# Nanobody variants against a DUF1840 domain-containing protein

Target, a DUF1840 domain-containing protein from Gammaproteobacteria: MLVTFKTKYYSEITLFGHIATHLLNIMGHSGTVPGAFRPEELPAALQKLMIAVDDKTNMTTDTTIDDDNDDEHDVSLRSRALPVIALLQSAIDANVNVMWE

Starting nanobody (VHH): QLQLQESGPGLVKPSETLSLTCTVSGGYSIIRYLYWGWIRQPPGKGLEWIGHISFSGRTNYNPSLENRVTISVDTSKNQFSLKLSSVTAADTAVYYCARGNPWGPPGTVGFFDYRGQGTLVTVSS

The predicted pose of the binder on its target:
Amino acid sequence: MLVTFKTKYYSEITLFGHIATHLLNIMGHSGTVPGAFRPEELPAALQKLMIAVDDKTNMTTDTTIDDDNDDEHDVSLRSRALPVIALLQSAIDANVNVMWE
Amino acid sequence: QLQLQESGPGLVKPSETLSLTCTVSGGYSIIRYLYWGWIRQPPGKGLEWIGHISFSGRTNYNPSLENRVTISVDTSKNQFSLKLSSVTAADTAVYYCARGNPWGPPGTVGFFDYRGQGTLVTVSS
């Protein structure tokens, strides 16, 4: 399953469903698809994702439990989270929502 | 538009502490980006990485400077700062504050994707 994050002024980001759900859980969302963050929810979601990228413990633990070994290092999960961070930053700056489907 | 402005004394005496502040403006908040830092360019030399700080306060310093350097953040003023103690003439340089690119290699000048105009600091008696 593929999940695509969308916002008005930034390129779409498509991830495998389990990766998208994991990032959404880090951001404080249940990970249900489809879904959205309203503009007022974006700063908290962004901060949670940035903390997780900066804090290796959460990223490493969740990644190494999954069946996919290419996600066992912080760099692997970090490289998937960074585009979503950029999308959230763009959405906050423009005061628009973020959705995924 | 992101704006970074360095401020502080342009002249520092040997053995004293160089102190600079970077003000982040243009509608940008320091807490919305992962990394901020400092680079410098001595006269006639290439750019040198000094260090960076994460939005949460974690620091990474150039090993050649690490016992003399402190980088800190004041989120309430949307500023971050550099202190370099025990300066000598070798510390004379143009100092730039900069925004880190999380895709860039930490510990290098290439880590930064945007920098201020720079401020000359001269270490002289």

The site was a largely helical surface where hydrophobic target residues, including Leu46, Met50, Ile51, Leu82 and Ile92, lay beside polar ones such as Asp54 and Gln89. At the start, CDR1 reached from target Met50 to Gln89 and Ile92, CDR2 covered Met50, Ile51 and Asp54, and CDR3 rested on Leu82 and Pro83.

All structures and effects on binding were computational predictions, not measurements. Numbering is sequential along each chain and follows no antibody scheme. Every replacement was made in the nanobody and judged against the parent, the best design up to that round.

## Round 1: Tyr28Leu

Tyr28 in CDR1 had no stable contact with the target. Its replacement was predicted to be neutral, and the parent was kept. Leucine only grazed target Asp93, so neither side chain seemed to contribute much in this setting.

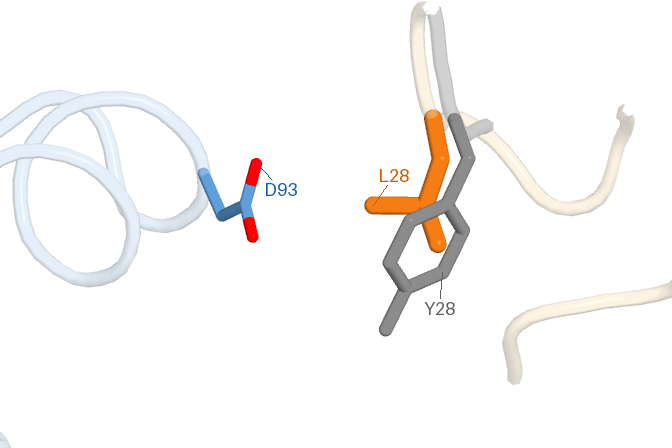
Tyr28Leu near target Asp93, with the old side chain gray, the new one orange and the target residue blue. Only one of the repeated predictions is pictured each time, with dashes for its possible hydrogen bonds; a bond that most other predictions lack is treated as absent in the text.

## Round 2: Tyr35Ile/Trp103Leu

Tyr35 in CDR1 lightly touched target Asp54 and Arg78, while Trp103 in CDR3 lay against target Leu82 and Pro83. The pair was predicted to be deleterious and was dropped. The variant could not be placed reliably on the target, leaving no contacts to explain the loss.

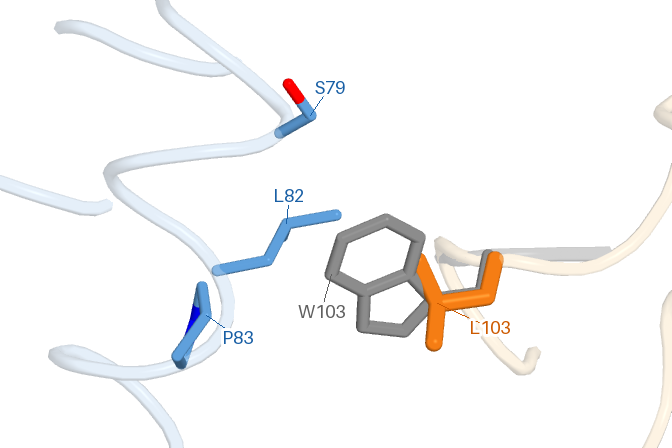
Trp103Leu overlaid on the parent's pose, with target Ser79, Leu82 and Pro83.

## Round 3: Tyr35Trp/Trp103Leu

The same two residues were replaced, this time with tryptophan at the position beside target Asp54 and Arg78. This combination was predicted to be beneficial and became the parent.

Binder Trp35 met target Leu82, and Leu103 covered target Leu82, Pro83 and Ala86. Binder Pro102 also gained contact with target Ile85 and Ala86, as did Phe55 with target Asp54. Only position 35 differed from round 2, suggesting that an aromatic ring suited it better than a branched aliphatic side chain.

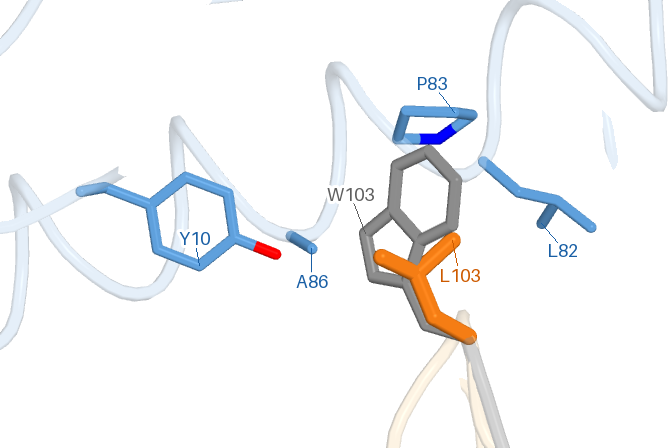
Trp103Leu with target Tyr10, Leu82, Pro83 and Ala86, the earlier binder overlaid on the variant's pose.

## Round 4: Tyr28Leu/Pro102Gly/Leu103Trp

In the new parent, Tyr28 leaned on target Asp93, and Pro102 and Leu103 together covered target Leu82, Pro83, Ile85 and Ala86. Replacing all three was predicted to be strongly deleterious. No dependable binding pose emerged, and this round alone could not single out a cause.

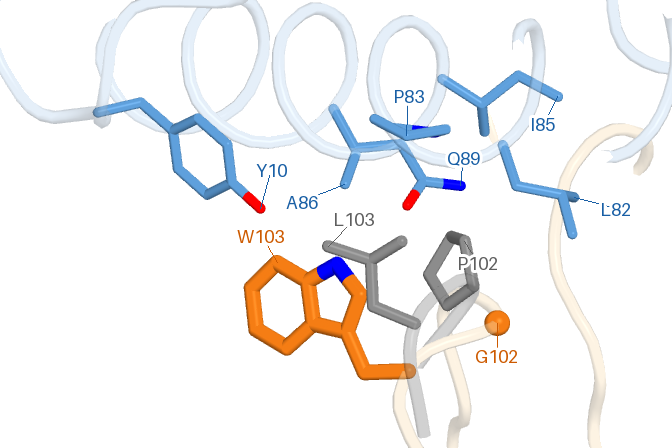
Leu103Trp and Pro102Gly overlaid on the parent's pose, with target Tyr10, Leu82, Pro83, Ile85, Ala86 and Gln89.

## Round 5: Tyr28Ser/Ile31Ala/Trp35Tyr

Within CDR1, Tyr28 contacted target Asp93, Ile31 brushed target Gln47 and Met50, and Trp35 rested on target Leu82. The set was predicted to be deleterious.

Binder Tyr35 formed a hydrogen bond to target Arg78, but Ser28 had no lasting contact and Ala31 only skimmed target Met50. The contacts that binder Phe55 and Pro102 had gained in round 3 disappeared. Lost packing may have outweighed the new bond.

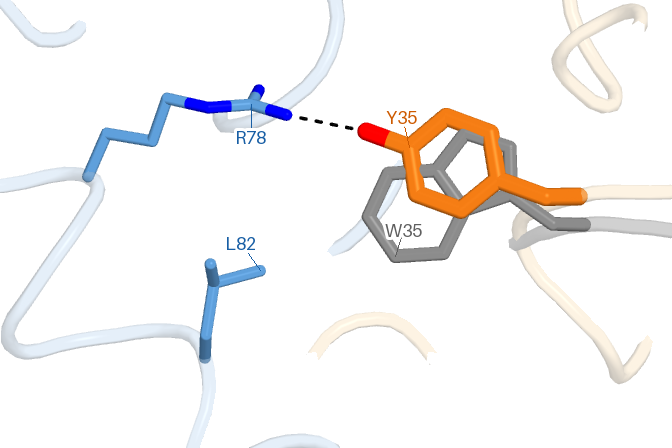
Trp35Tyr beside target Arg78 and Leu82.

## Round 6: Phe55Met

Phe55 in CDR2 sat against target Met50, Ile51 and Asp54. This single replacement was predicted to be strongly deleterious, and the pose became uncertain. Methionine is also hydrophobic, so the patch probably favored the broad, rigid ring over a flexible chain.

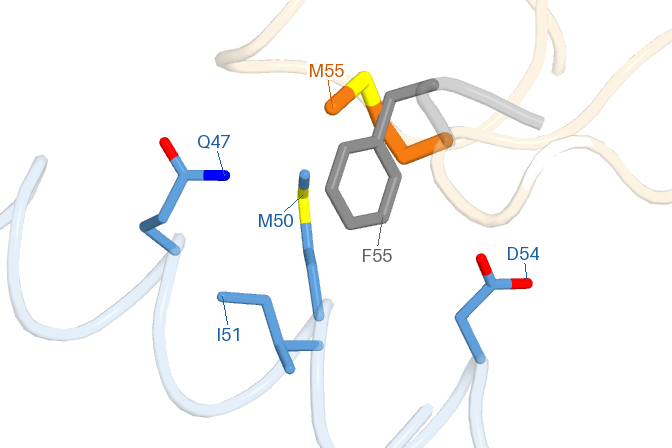
Phe55Met overlaid on the parent's pose, with target Gln47, Met50, Ile51 and Asp54.

## Round 7: Tyr28Leu/Leu103Trp

Binder Tyr28 touched target Asp93, and Leu103 lay over target Leu82, Pro83 and Ala86. A strongly deleterious effect was predicted, with no reliable pose.

This variant differed from the neutral one in round 1 only by having Trp35 in place of tyrosine. Binder Trp35 and Trp103 had each contacted target Leu82 in earlier designs, so the two together may have crowded it.

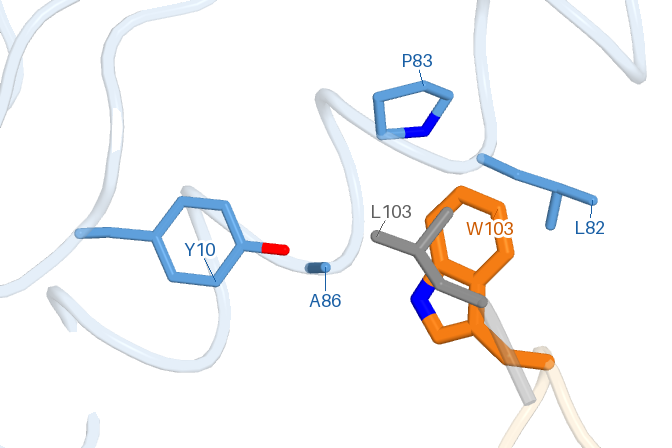
Leu103Trp among target Tyr10, Leu82, Pro83 and Ala86.

## Round 8: Leu34Phe/Trp35Tyr/Pro102Val

Leu34 in CDR1 bridged target Met50 and Ile85, while Trp35 and Pro102 both met target Leu82. The combination was predicted to be strongly deleterious. Without a trustworthy pose, contacts could not show which replacement was responsible.

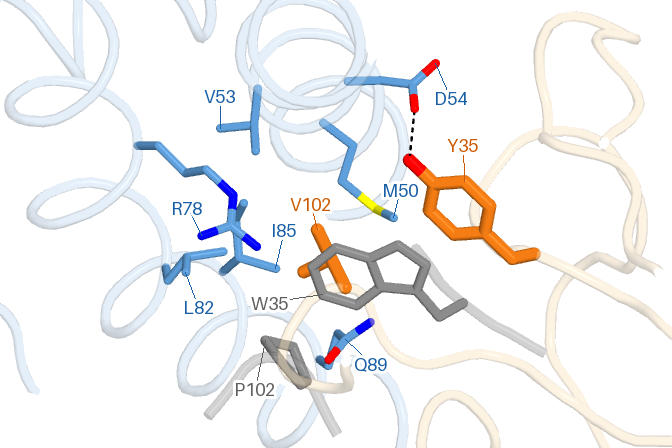
Pro102Val and Trp35Tyr with target Met50, Asp54, Arg78, Leu82 and Ile85.

## Round 9: Ile31Gly/Trp35Tyr/Pro102Val

The same two replacements beside target Leu82 were now joined by one at binder Ile31, which grazed target Gln47 and Met50. The result was predicted to be neutral, so the round 3 parent stayed.

Binder Val102 kept proline's contacts, Tyr35 hydrogen-bonded to target Arg78, and Gly31 still brushed target Met50. Binder Arg32 gained a salt bridge to target Asp93, and Leu34 reached target Asp54. The contrast with round 8 pointed to Leu34Phe as the likely problem there, although position 31 also differed.

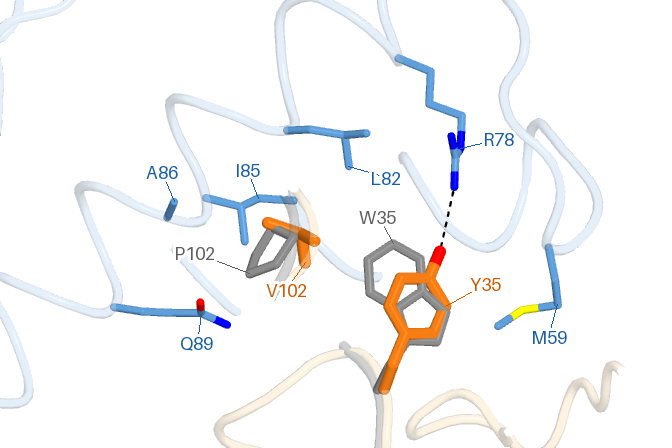
Pro102Val and Trp35Tyr with target Arg78, Leu82, Ile85 and Ala86.

## Round 10: Leu34Tyr/Pro102Leu

Binder Leu34 contacted target Met50 and Ile85, and Pro102 contacted target Leu82, Ile85 and Ala86. Enlarging both was predicted to be strongly deleterious, and the pose was unresolved. As in round 8, a ring at position 34 may have been too bulky, though binder Leu102 could have contributed.

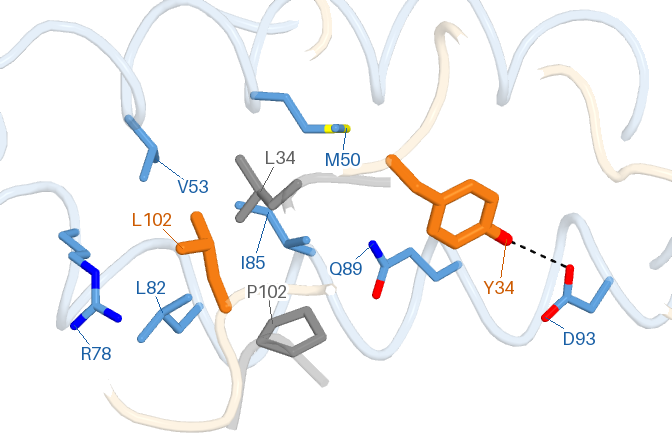
Pro102Leu and Leu34Tyr with target Met50, Val53, Leu82, Ile85 and Gln89.

## Round 11: Tyr28Leu/Arg32Tyr/Pro102Gly

Arg32 in CDR1 lay against target Ile92 and made a backbone hydrogen bond to target Gln89. Binder Tyr28 touched target Asp93, and Pro102 covered target Leu82, Ile85 and Ala86. Predicted to be beneficial, the three replacements were carried forward together.

Binder Leu28 spread over target Gln89, Ile92 and Asp93, while Tyr32 kept the backbone bond and reached target Pro43 and Leu46. In exchange, binder Gly102 only grazed target Leu82, Leu103 left target Pro83 and Ala86, and Tyr33 lost a hydrogen bond to target Asp93. Broader nonpolar packing by CDR1 plausibly outweighed these losses, but no replacement could be credited alone.

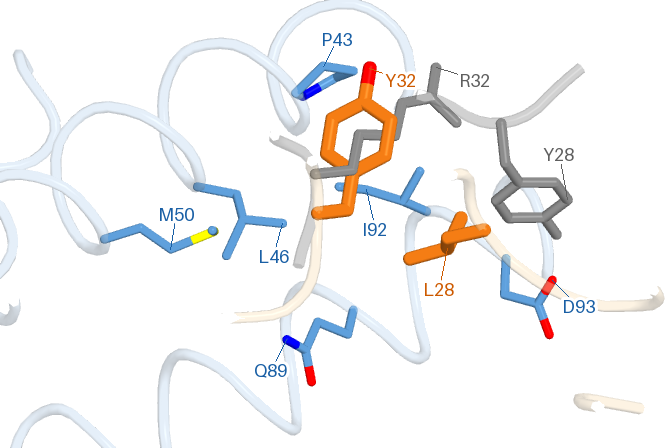
Arg32Tyr and Tyr28Leu with target Pro43, Leu46, Gln89, Ile92 and Asp93.

## Round 12: Arg58Glu

Arg58 in CDR2 sat near another positive charge, target Lys56. Reversing its charge was predicted to be deleterious. Glutamate found no stable partner. It may have been repelled by target Asp54, with which the arginine had formed a salt bridge in the starting design.

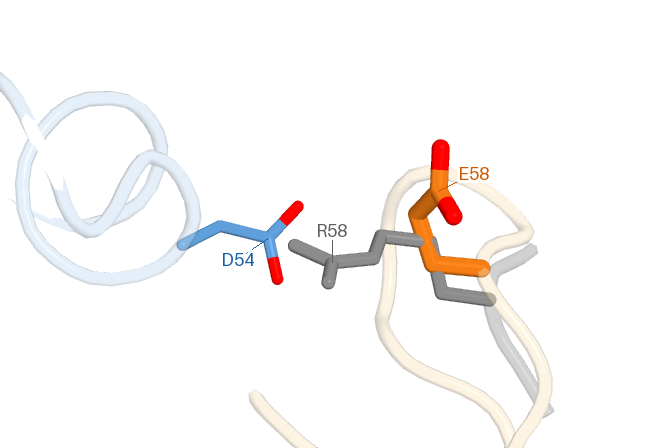
Arg58Glu near target Asp54.

## Round 13: Phe55Ser/Arg58Glu/Asn101Gln

Binder Phe55 covered target Met50, Ile51 and Asp54, Arg58 lay near target Lys56, and Asn101 in CDR3 skimmed target Leu82. The prediction was strongly deleterious, with no credible pose. Loss of the ring probably compounded the charge reversal, in line with rounds 6 and 12, while the effect of Asn101Gln remained unknown.

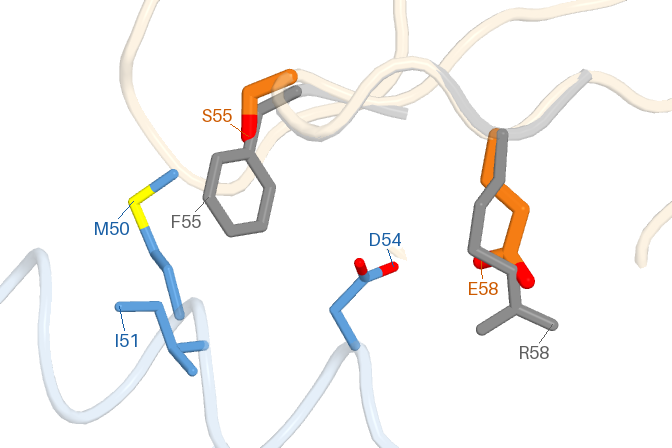
Phe55Ser and Arg58Glu overlaid on the parent's pose, with target Met50, Ile51 and Asp54.

## Round 14: Trp35Tyr

Binder Trp35 now rested against target Arg78 and Leu82. Restoring tyrosine was predicted to be beneficial, and this variant became the parent.

Tyr35 hydrogen-bonded to target Arg78, binder Tyr32 added contact with target Gln47, and binder Arg58 no longer sat close to target Lys56. A smaller ring bearing a hydroxyl likely suited this polar spot. The same bond had appeared without a net gain in rounds 5 and 9, where the parent differed and other replacements came with it.

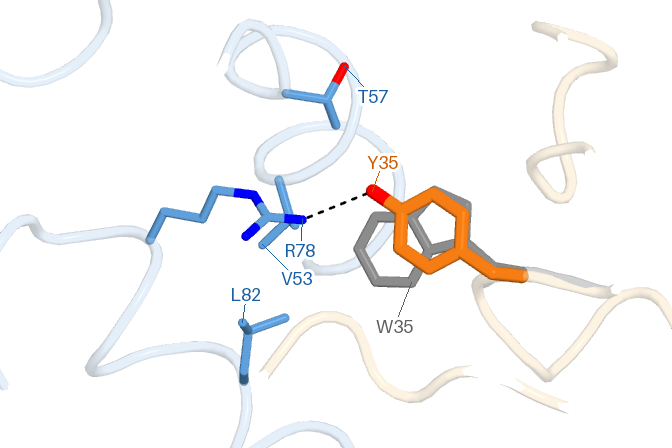
Trp35Tyr with target Val53, Thr57, Arg78 and Leu82.

## Round 15: Ser54Tyr/Asn101Gly/Gly102Pro

All three binder residues made only light contact: Ser54 in CDR2 with target Asp54, Asn101 with target Leu82, and Gly102 with target Arg78 and Leu82. Their replacement was predicted to be strongly deleterious and left the pose in doubt. Earlier parents had accommodated Pro102, so added bulk in CDR2 or a reshaped CDR3 were possible causes, neither tested alone.

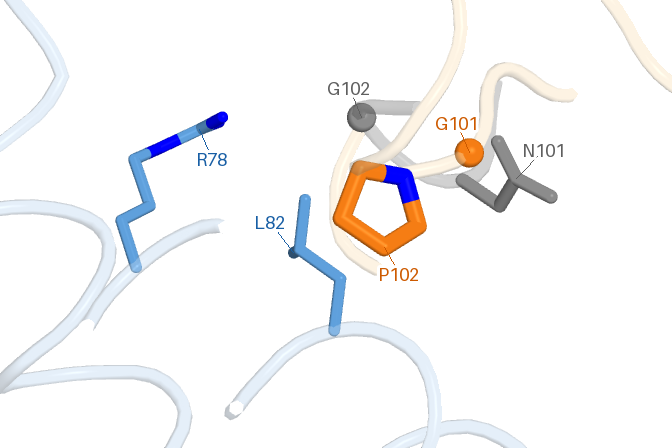
Gly102Pro and Asn101Gly overlaid on the parent's pose, with target Arg78 and Leu82.

## Round 16: Phe55Arg/Arg58Ser/Leu103Trp

Binder Phe55 lay on target Met50, Ile51 and Asp54, Arg58 hydrogen-bonded to the backbone of that aspartate, and Leu103 touched target Leu82. This set was predicted to be strongly deleterious, and no reliable placement was found. Putting a charge on the hydrophobic patch was a likely cost, though the other two replacements may have added to it.

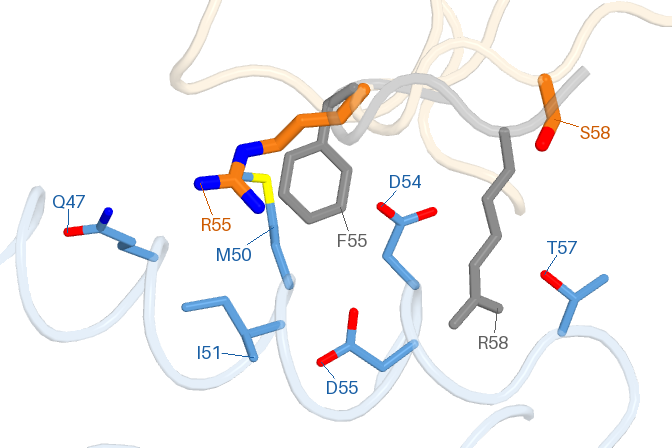
Phe55Arg and Arg58Ser with target Gln47, Met50, Ile51, Asp54, Asp55 and Thr57.

## Round 17: Leu28Arg/Tyr32Gly/Pro106Leu

Binder Leu28 covered target Gln89, Ile92 and Asp93, Tyr32 covered target Pro43, Leu46 and Gln47, and Pro106 in CDR3 had no lasting contact. Together the replacements were predicted to be strongly deleterious.

Binder Arg28 formed a salt bridge to target Asp93 and lay along target Gln89, hydrogen-bonding to its backbone. However, binder Gly32 kept only its backbone bond, Tyr33 lost its packing against target Gln89, and Leu106 found no partner. The new polar contacts apparently could not make up for the lost packing.

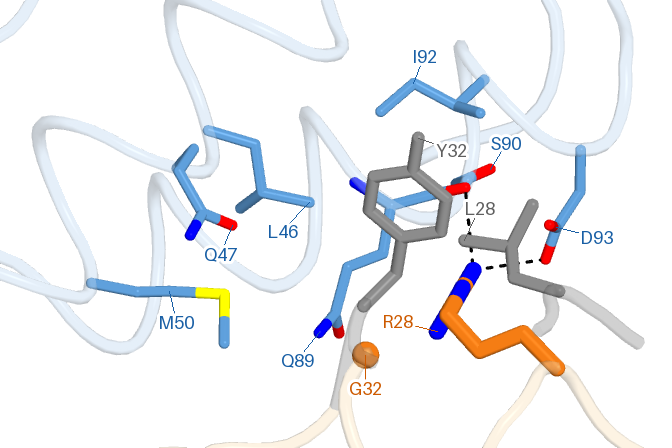
Leu28Arg and Tyr32Gly with target Leu46, Gln47, Gln89, Ile92 and Asp93.

## Final design

The best design overall came from round 14: QLQLQESGPGLVKPSETLSLTCTVSGGLSIIYYLYWGWIRQPPGKGLEWIGHISFSGRTNYNPSLENRVTISVDTSKNQFSLKLSSVTAADTAVYYCARGNGLGPPGTVGFFDYRGQGTLVTVSS

It differed from the start by Tyr28Leu/Arg32Tyr/Pro102Gly/Trp103Leu, position 35 having returned to tyrosine. It ranked far above the start, with moderate confidence in its predicted interface.

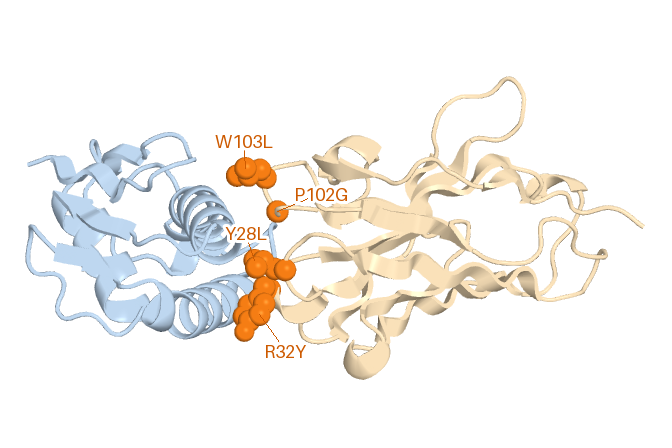
The whole final complex, with the target pale blue, the binder pale orange and the side chains that differ from the start as orange spheres.

## What this target wanted from a binder

The predictions favored hydrophobic packing across the helical face, supported by a few hydrogen bonds. The clearest preferences came from single replacements: phenylalanine at binder position 55 against target Met50 and Ile51, tyrosine at 35 bonding to target Arg78, and arginine over glutamate at 58 near target Asp54.

Combined replacements gave less direct support for binder Leu28 against target Gln89 and Ile92, Tyr32 against target Pro43 and Leu46, Leu34 between target Met50 and Ile85, and Leu103 on target Leu82. Position 102 accepted proline, valine or glycine, depending on the other residues present. Hydrogen bonds from binder Ser56 to target Asp54, and from the backbone at 32 to target Gln89, appeared in both the starting and final designs.

The predictions disfavored removing the ring at binder position 55, placing an acid at 58 or isoleucine at 35, and pairing tryptophans at 35 and 103. With less certainty, they also argued against aromatic residues at 34 and against trading the packing at 28 and 32 for a salt bridge.